Scientist: The target is a bacterial carrier domain-containing protein, with this sequence: MITRKQSLDLVIQRLGSLALELGKPALLNADESTHLFGDAAHLDSIGLVTLIADLEQDIFNQFGKRVTLADEKAMSRLTSPFRRVGLLADYMVEVVNKV

The starting design is an 81-residue minibinder: MDKKEFLRTAKVLLGALISPKDMRKIKEAVKNGDYKKAEEILRKVQYEMLKNPKYRKYRKVIRRVFRKIMRQLKELEEENQ

In silico complex, binder last:
Amino acid sequence: MITRKQSLDLVIQRLGSLALELGKPALLNADESTHLFGDAAHLDSIGLVTLIADLEQDIFNQFGKRVTLADEKAMSRLTSPFRRVGLLADYMVEVVNKV
Amino acid sequence: MDKKEFLRTAKVLLGALISPKDMRKIKEAVKNGDYKKAEEILRKVQYEMLKNPKYRKYRKVIRRVFRKIMRQLKELEEENQ
Repeated sequence: MITRKQSLDLVIQRLGSLALELGKPALLNADESTHLFGDAAHLDSIGLVTLIADLEQDIFNQFGKRVTLADEKAMSRLTSPFRRVGLLADYMVEVVNKV
Repeated sequence: MDKKEFLRTAKVLLGALISPKDMRKIKEAVKNGDYKKAEEILRKVQYEMLKNPKYRKYRKVIRRVFRKIMRQLKELEEENQ
């Protein structure tokens, strides 16, 4: 089981690492409301894909669970979980705790 | 991991990175059980992306994404041997 706090911390920590690799310093200070992908967002497609891949690995490393966050159906939702940090953290809790 | 799950994940992770033509070639190879061919296509695409100056600042993250996909392909191959 992953808590929402653990999920949010994981997303924020990973974004901090990616901020340095992608040269996007605004992501160093991310919080729940930070725009990830889409309108007014900080990530392009390469950045988003990298974040998703890294988080799937982080979840496996920390919780021993193989999860698929890279899901076409999730990306087509009316409110995509990949738009904001908080939405992504909520999505991760949903996915990890159902496995 | 089965073929259907692999292809669904690959579409999300690679769809923004590779051409639709290359995606179709990978899909066909996996459907035919030709995992060596799928690996060859992925290595070629990765090499071409790493050599492209447009992606120079993304080189490290591109390697990381392709490493994940290659690992998933290897797992698929092992489960179908």

What does the site look like?

Colleague: Every structure and binding outcome here comes from computation, not experiment. The target offers nonpolar L22, I46, V49 and A70 among acidic E21, D44, D54, E56, D71 and E72. The binder's first helix lies against the target's A70 to E72 stretch, its fourth helix runs from target E21 past T50 to Q57, and two loop tyrosines cover target I46. Each variant is compared with the template, meaning the best design so far.

Scientist: What happens with K11Y+L13I in the first helix?

Colleague: It underperforms in silico. In the template, K11 forms a salt bridge with target E72, and L13 rests against target V49 and A70. The variant has no reliable placement on the target. Losing the charge or branching the side chain nearer the backbone could each be responsible.

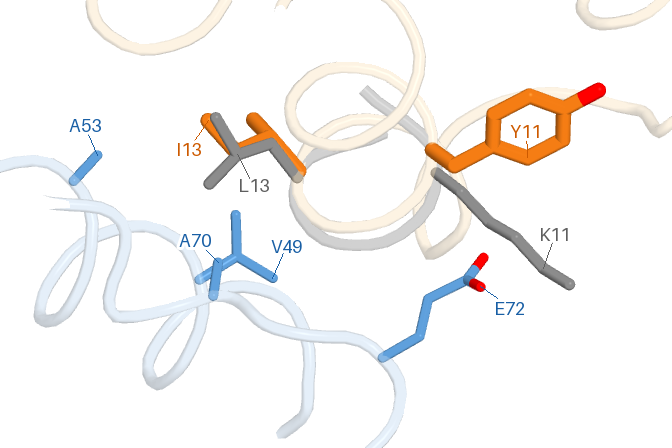
K11Y+L13I near target V49, A70 and E72, with old side chains gray, new ones orange and target residues blue. Each close-up shows one of several predicted models, with close polar atoms joined by dashes; the text counts only contacts that most of the models share.

Scientist: And T9N, in the same helix?

Colleague: That is predicted to be strongly deleterious. T9 only grazes target T68 and A70, yet with asparagine the model finds no convincing arrangement of the complex. Such light contacts don't explain so large an effect.

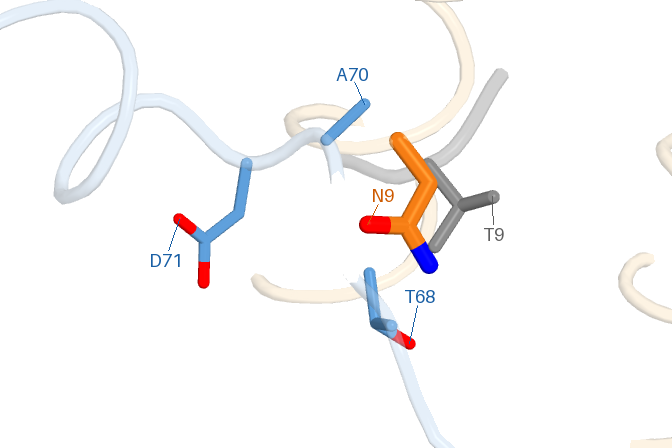
T9N beside target T68, A70 and D71.

Scientist: What about R64N in the fourth helix?

Colleague: It is predicted to destabilize the complex greatly. R64 makes salt bridges with both target E21 and D54. Asparagine is short and neutral, so it probably cannot link these acids, and the variant's binding mode is unresolved.

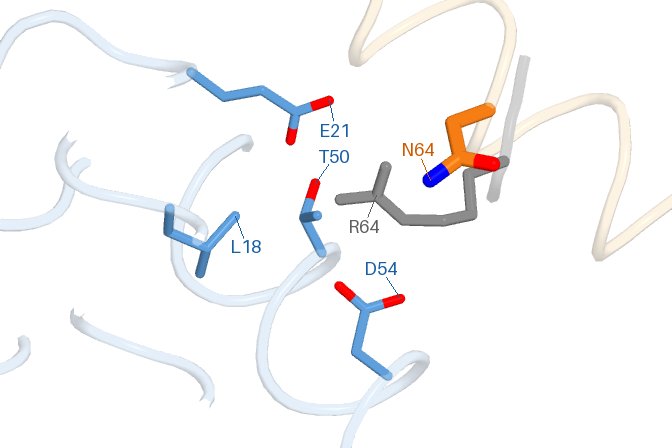
R64N with target L18, E21, T50 and D54.

Scientist: How does Y58R+V61Q fare?

Colleague: It outperforms the template in silico by a wide margin and replaces it. In the binder's loop, R58 turns the tyrosine's hydrogen bond with target D44 into a salt bridge, keeping contact with target I46 but not L22. In the fourth helix, Q61 retains valine's packing against target E21, L22 and T50 and adds a hydrogen bond to E21. Both plausibly suit a nonpolar patch edged by acids, though neither can be credited alone.

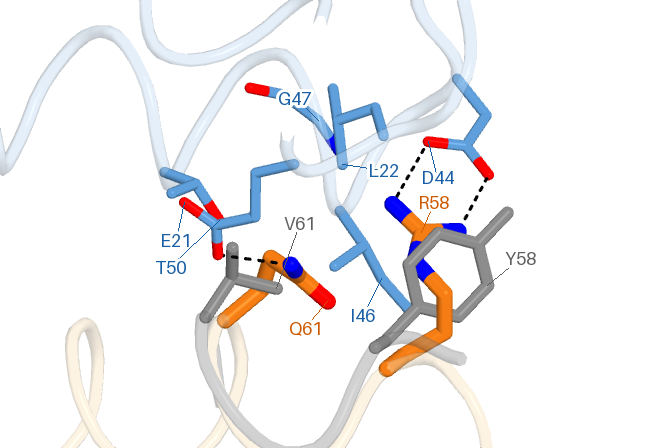
Y58R+V61Q among target E21, L22, D44, I46 and T50.

Scientist: What does V12N+E75I do?

Colleague: The pair is predicted to be highly deleterious. V12 sits against target A70, D71 and E72, whereas N12 keeps only A70, hydrogen bonding to its backbone. In the fourth helix, I75 gives up a salt bridge with target R66. Binder R8 also loses its bridge to target D71, so the cost could come from either helix.

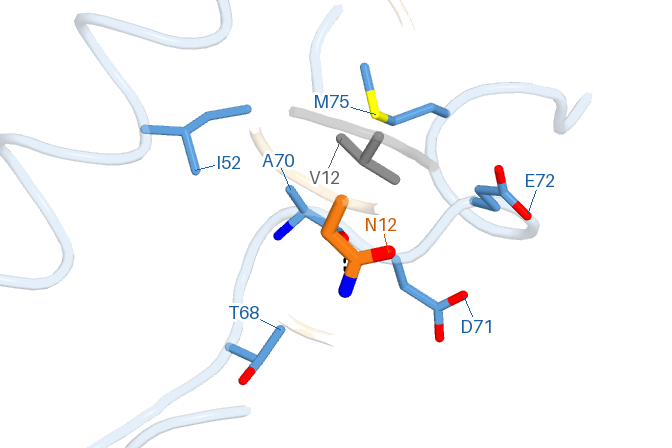
V12N facing target A70, D71, E72 and M75.

Scientist: And Q72H, in the fourth helix?

Colleague: It is predicted to stabilize the complex substantially, and it joins the template. Q72 hardly reaches target E56, while H72 hydrogen bonds to it and leans on target T68. The ring probably helps by supplying a polar group and a flat packing surface together. Binder R8 also gains packing against target D71, although binder R71 now lies near the similarly charged target R66.

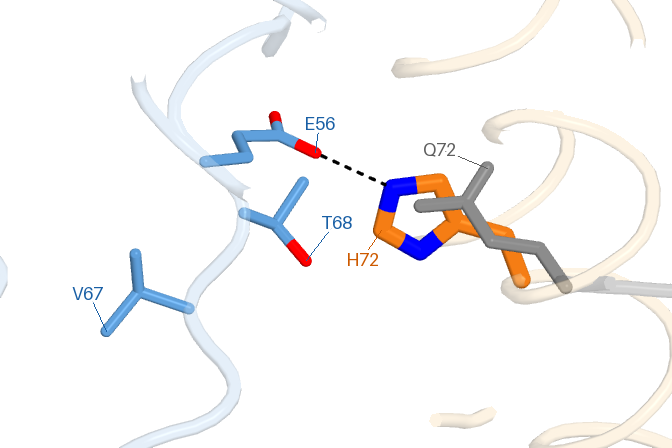
Q72H next to target E56, V67 and T68.

Scientist: What is the result for R64S?

Colleague: It underperforms badly in silico, with no dependable docking geometry. Serine, like asparagine, lacks the length and charge that let arginine pair with target E21 and D54, which suggests those bridges anchor the helix.

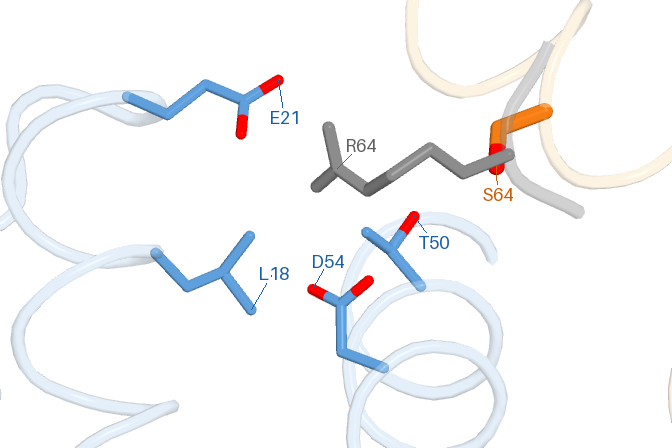
R64S near target E21 and D54.

Scientist: How about R8M+E75R?

Colleague: This variant is predicted to destabilize the complex markedly. In the first helix, M8 still touches target E72 and K73 but loses arginine's salt bridge with target D71. E75 only skims target R66 in this template, and R75 presses a positive charge against it. Lost attraction and new repulsion may both contribute, even though binder R71 trades its proximity to R66 for a hydrogen bond with target Q57.

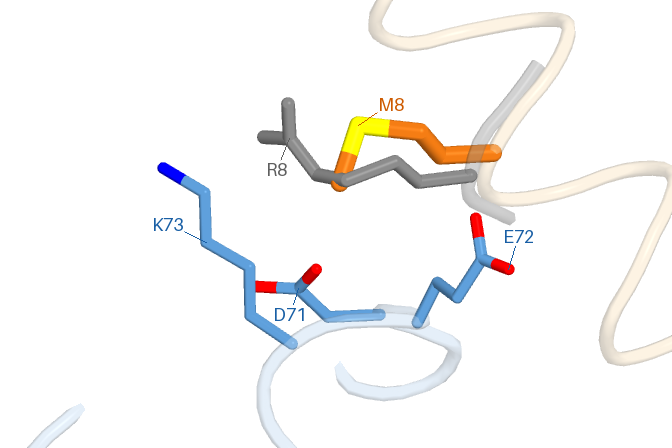
R8M alongside target D71, E72 and K73.

Scientist: What comes of Q61F?

Colleague: It is predicted to be very deleterious. Q61 hydrogen bonds to target E21 while fitting against target L22 and T50. Phenylalanine cannot make that bond and may be too bulky, but the variant gives no trustworthy structure to check this against.

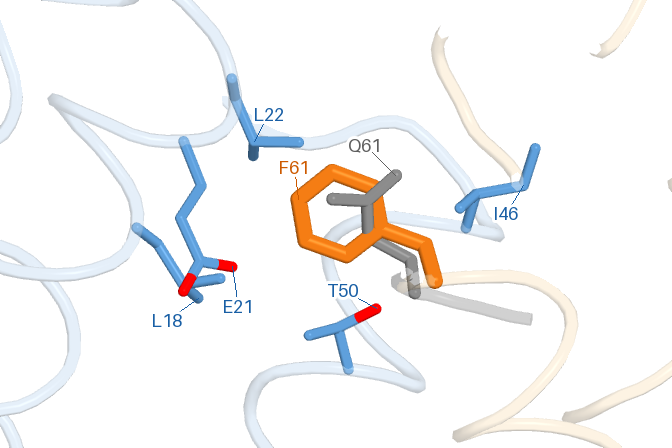
Q61F with target E21, L22 and T50.

Scientist: And K60R+K68N, both in the fourth helix?

Colleague: The pair is predicted to be beneficial, and both substitutions are carried forward. Position 60 only brushes target E21 with either residue. N68 stays against target A53 and hydrogen bonds to target E56, where lysine bonded to target Q57. Binder R71 gains a salt bridge with E56 and packing against target R66, and binder Q61 packs against target E21 again. The shorter residue at 68 may leave room for R71, but its effect isn't isolated.

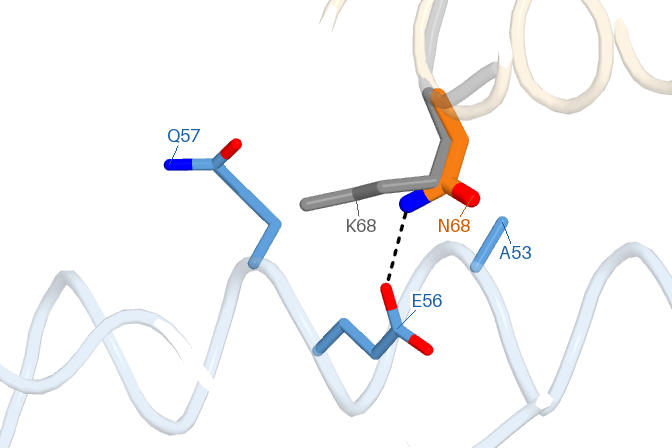
K68N beside target A53, E56 and Q57.

Scientist: What does Q61N+R64H give?

Colleague: It underperforms severely in silico, and the binder's position becomes uncertain. Both original residues engage target E21, and R64 also pairs with target D54. Both replacements are shorter, and histidine is mostly uncharged, so they may fail to hold those acids.

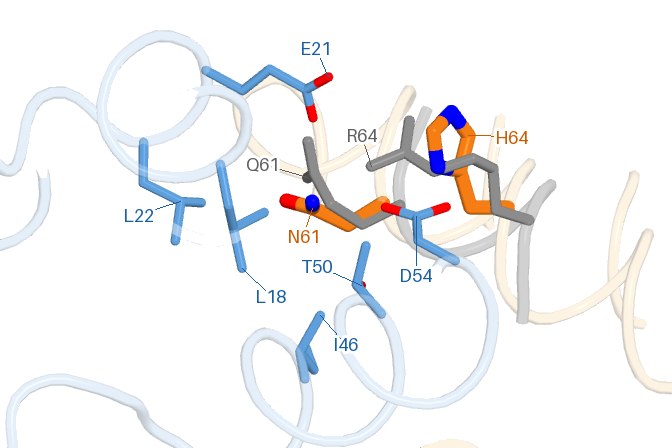
Q61N+R64H near target E21, L22, T50 and D54.

Scientist: How does N68T+R71P compare?

Colleague: It is predicted to destabilize the complex considerably. T68 still touches target A53 and E56, but its hydrogen bond goes to the A53 backbone instead of E56. P71 remains against target R66 without the salt bridge to E56, and binder V65 loses target T50. Proline also lacks the backbone hydrogen a helix needs, so it may distort this one.

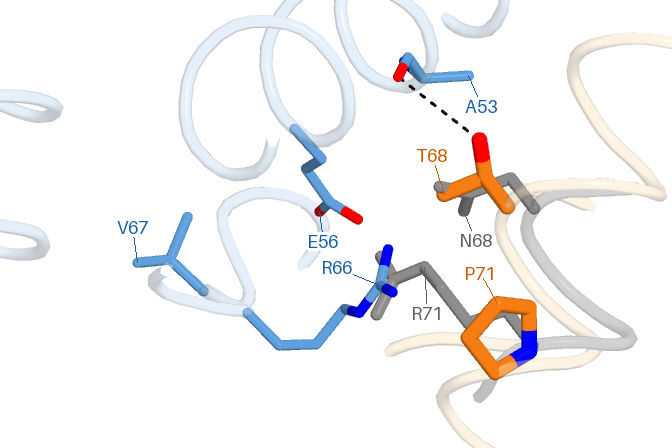
N68T+R71P with target A53, E56 and R66.

Scientist: What about L17Q+N68M?

Colleague: That is predicted to be strongly deleterious, and the binder docks differently. L17, in the first helix, covers target I46, while Q17 merely skirts target D44 and S45. M68 leaves target A53 and E56 for D71, E72 and M75. Removing a nonpolar side chain in one place and adding one elsewhere may encourage the shift.

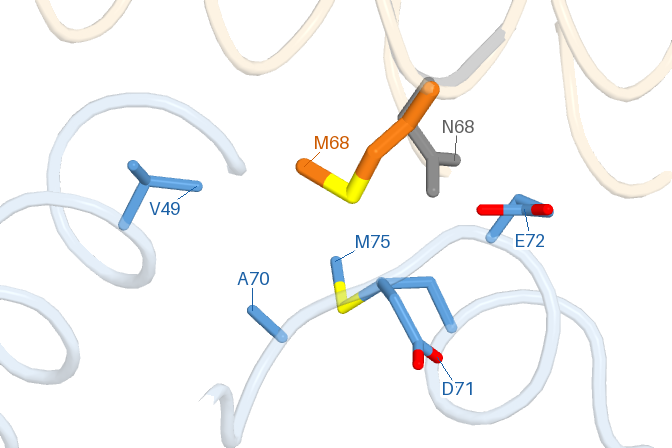
N68M near target D71, E72 and M75, with the old binder laid onto the new pose.

Scientist: And T9W?

Colleague: In silico it underperforms by a large margin. In this template, T9 hydrogen bonds to the backbone of target A70. W9 instead bonds to target E56 and lies against target T68. Some contacts appear elsewhere, but binder R8 loses its bridge to target D71 and its packing against E72. Taken with T9N, this suggests that threonine's small, branched shape fits beside the target loop.

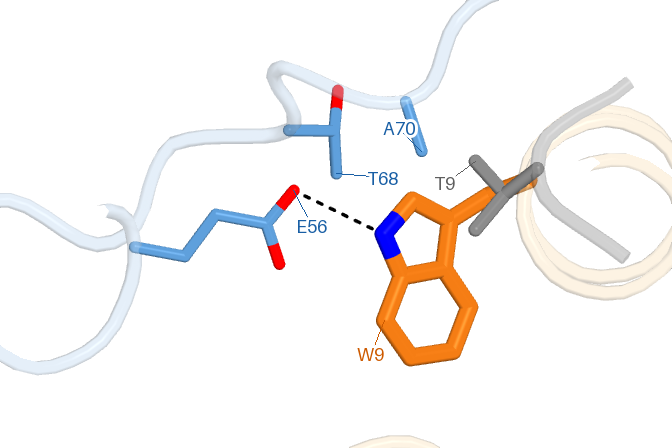
T9W among target E56, T68 and A70.

Scientist: What happens with L13Y+R71Q?

Colleague: It is predicted to be neutral, so the template stays. L13 here touches only target A70, while Y13 also reaches target V49, I52 and A53 and hydrogen bonds to E56. Q71 loses the salt bridge with target E56, along with the repulsion from target R66. Gains and losses may cancel, or both substitutions may matter little.

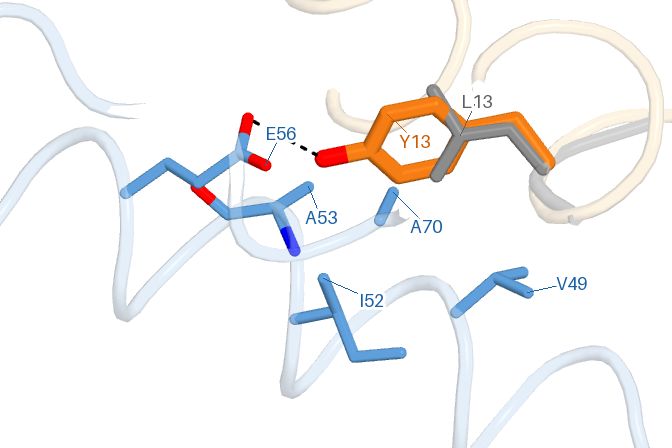
L13Y with target V49, I52, A53, E56 and A70.

Scientist: And L13Q alone?

Colleague: It is predicted to destabilize the complex greatly. Q13 replaces leucine's packing with hydrogen bonds to target E56 and the A70 backbone, while binder R8 loses its hold on target D71 and K73. The new bonds probably don't repay the cost of taking a polar amide out of water and unsettling R8.

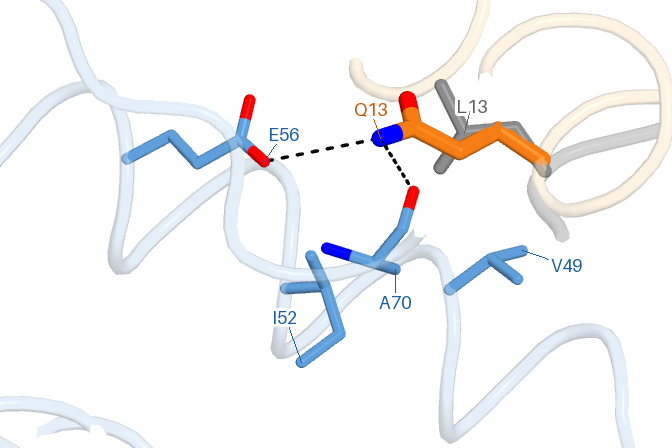
L13Q beside target V49, I52, E56 and A70.

Scientist: How does Q61H+R64Y do?

Colleague: It underperforms heavily in silico, with no well-defined complex. Rings replace the flexible side chains that engage target E21 and D54. Losing arginine's charge could be enough, judging from the single substitutions at 64, so histidine's share is unknown.

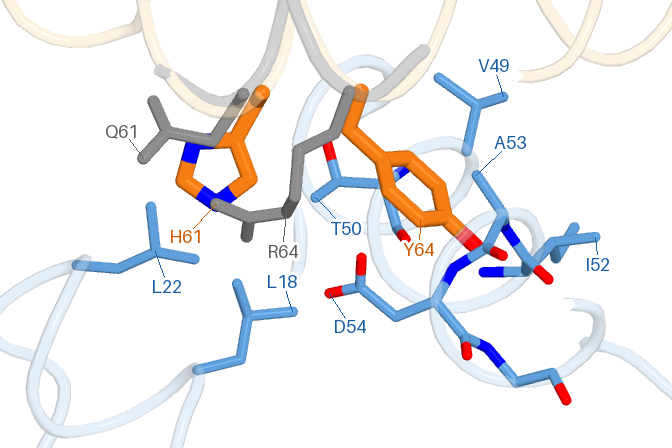
Q61H+R64Y near target L22, T50 and D54, with the variant laid onto the earlier design's pose.

Scientist: What about Q61Y?

Colleague: It is predicted to be highly deleterious. Y61 lies against target V49 and I52, away from glutamine's partners E21, L22 and T50. Binder R64 also loses packing with target D54, and binder V65 with target T50. As with phenylalanine, the ring seems too large for a spot that accepts valine or glutamine.

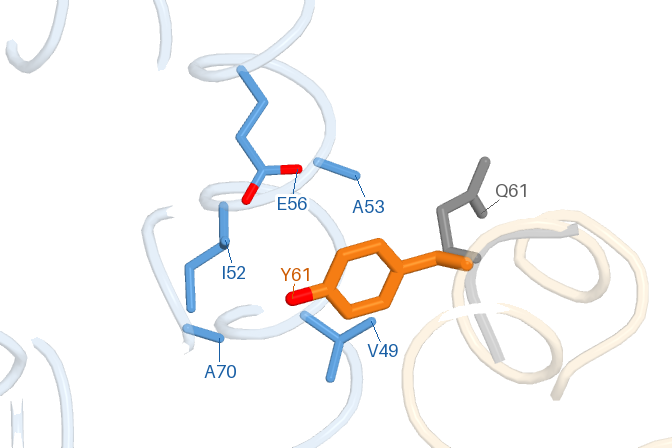
Q61Y near target V49 and I52, with the old binder laid onto the new pose.

Scientist: Which design comes out best overall?

Colleague: The one carrying Y58R+K60R+V61Q+K68N+Q72H, which far outperforms the start in silico and has a confidently predicted interface. Its sequence is: MDKKEFLRTAKVLLGALISPKDMRKIKEAVKNGDYKKAEEILRKVQYEMLKNPKYRKRRRQIRRVFRNIMRHLKELEEENQ

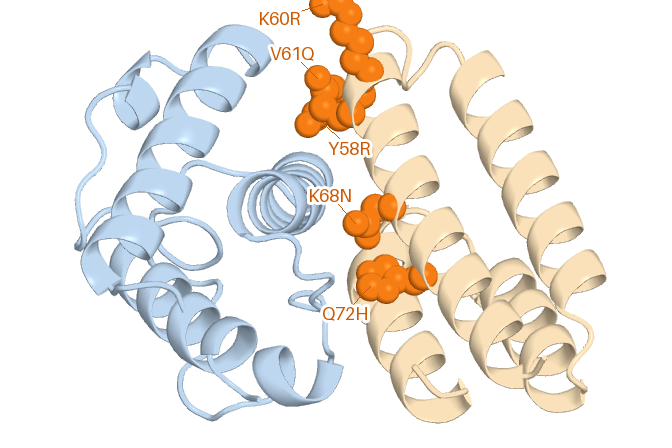
The final complex, with the target pale blue, the binder pale orange and side chains that differ from the start as orange spheres.

Scientist: So what does this target want from a binder?

Colleague: The predictions favor long, positive side chains facing its acids. The clearest case is binder R64 between target E21 and D54. Binder R8, R58 and R71 likewise pair with target D71, D44 and E56, respectively, though none is changed alone, and R71 can be given up alongside L13Y. They also favor moderately sized polar residues that pack as well as hydrogen bond: binder Q61 at target E21, and binder N68 and H72 at target E56. Only H72's gain is isolated.

On the nonpolar surface, the favored design keeps binder V12 and L13 against target A70, binder L17 and Y55 on target I46, and binder V65 on target V49 and T50. Binder T9 is preferred beside the target loop.

The predictions argue against replacing binder R64, putting phenylalanine or tyrosine at 61, or putting glutamine at 13. Less certainly, since they come in pairs, they disfavor amides at 12 and 17, proline at 71 and a positive charge at 75 facing target R66. An added hydrogen bond tends to be favored only when the existing packing and salt bridges survive.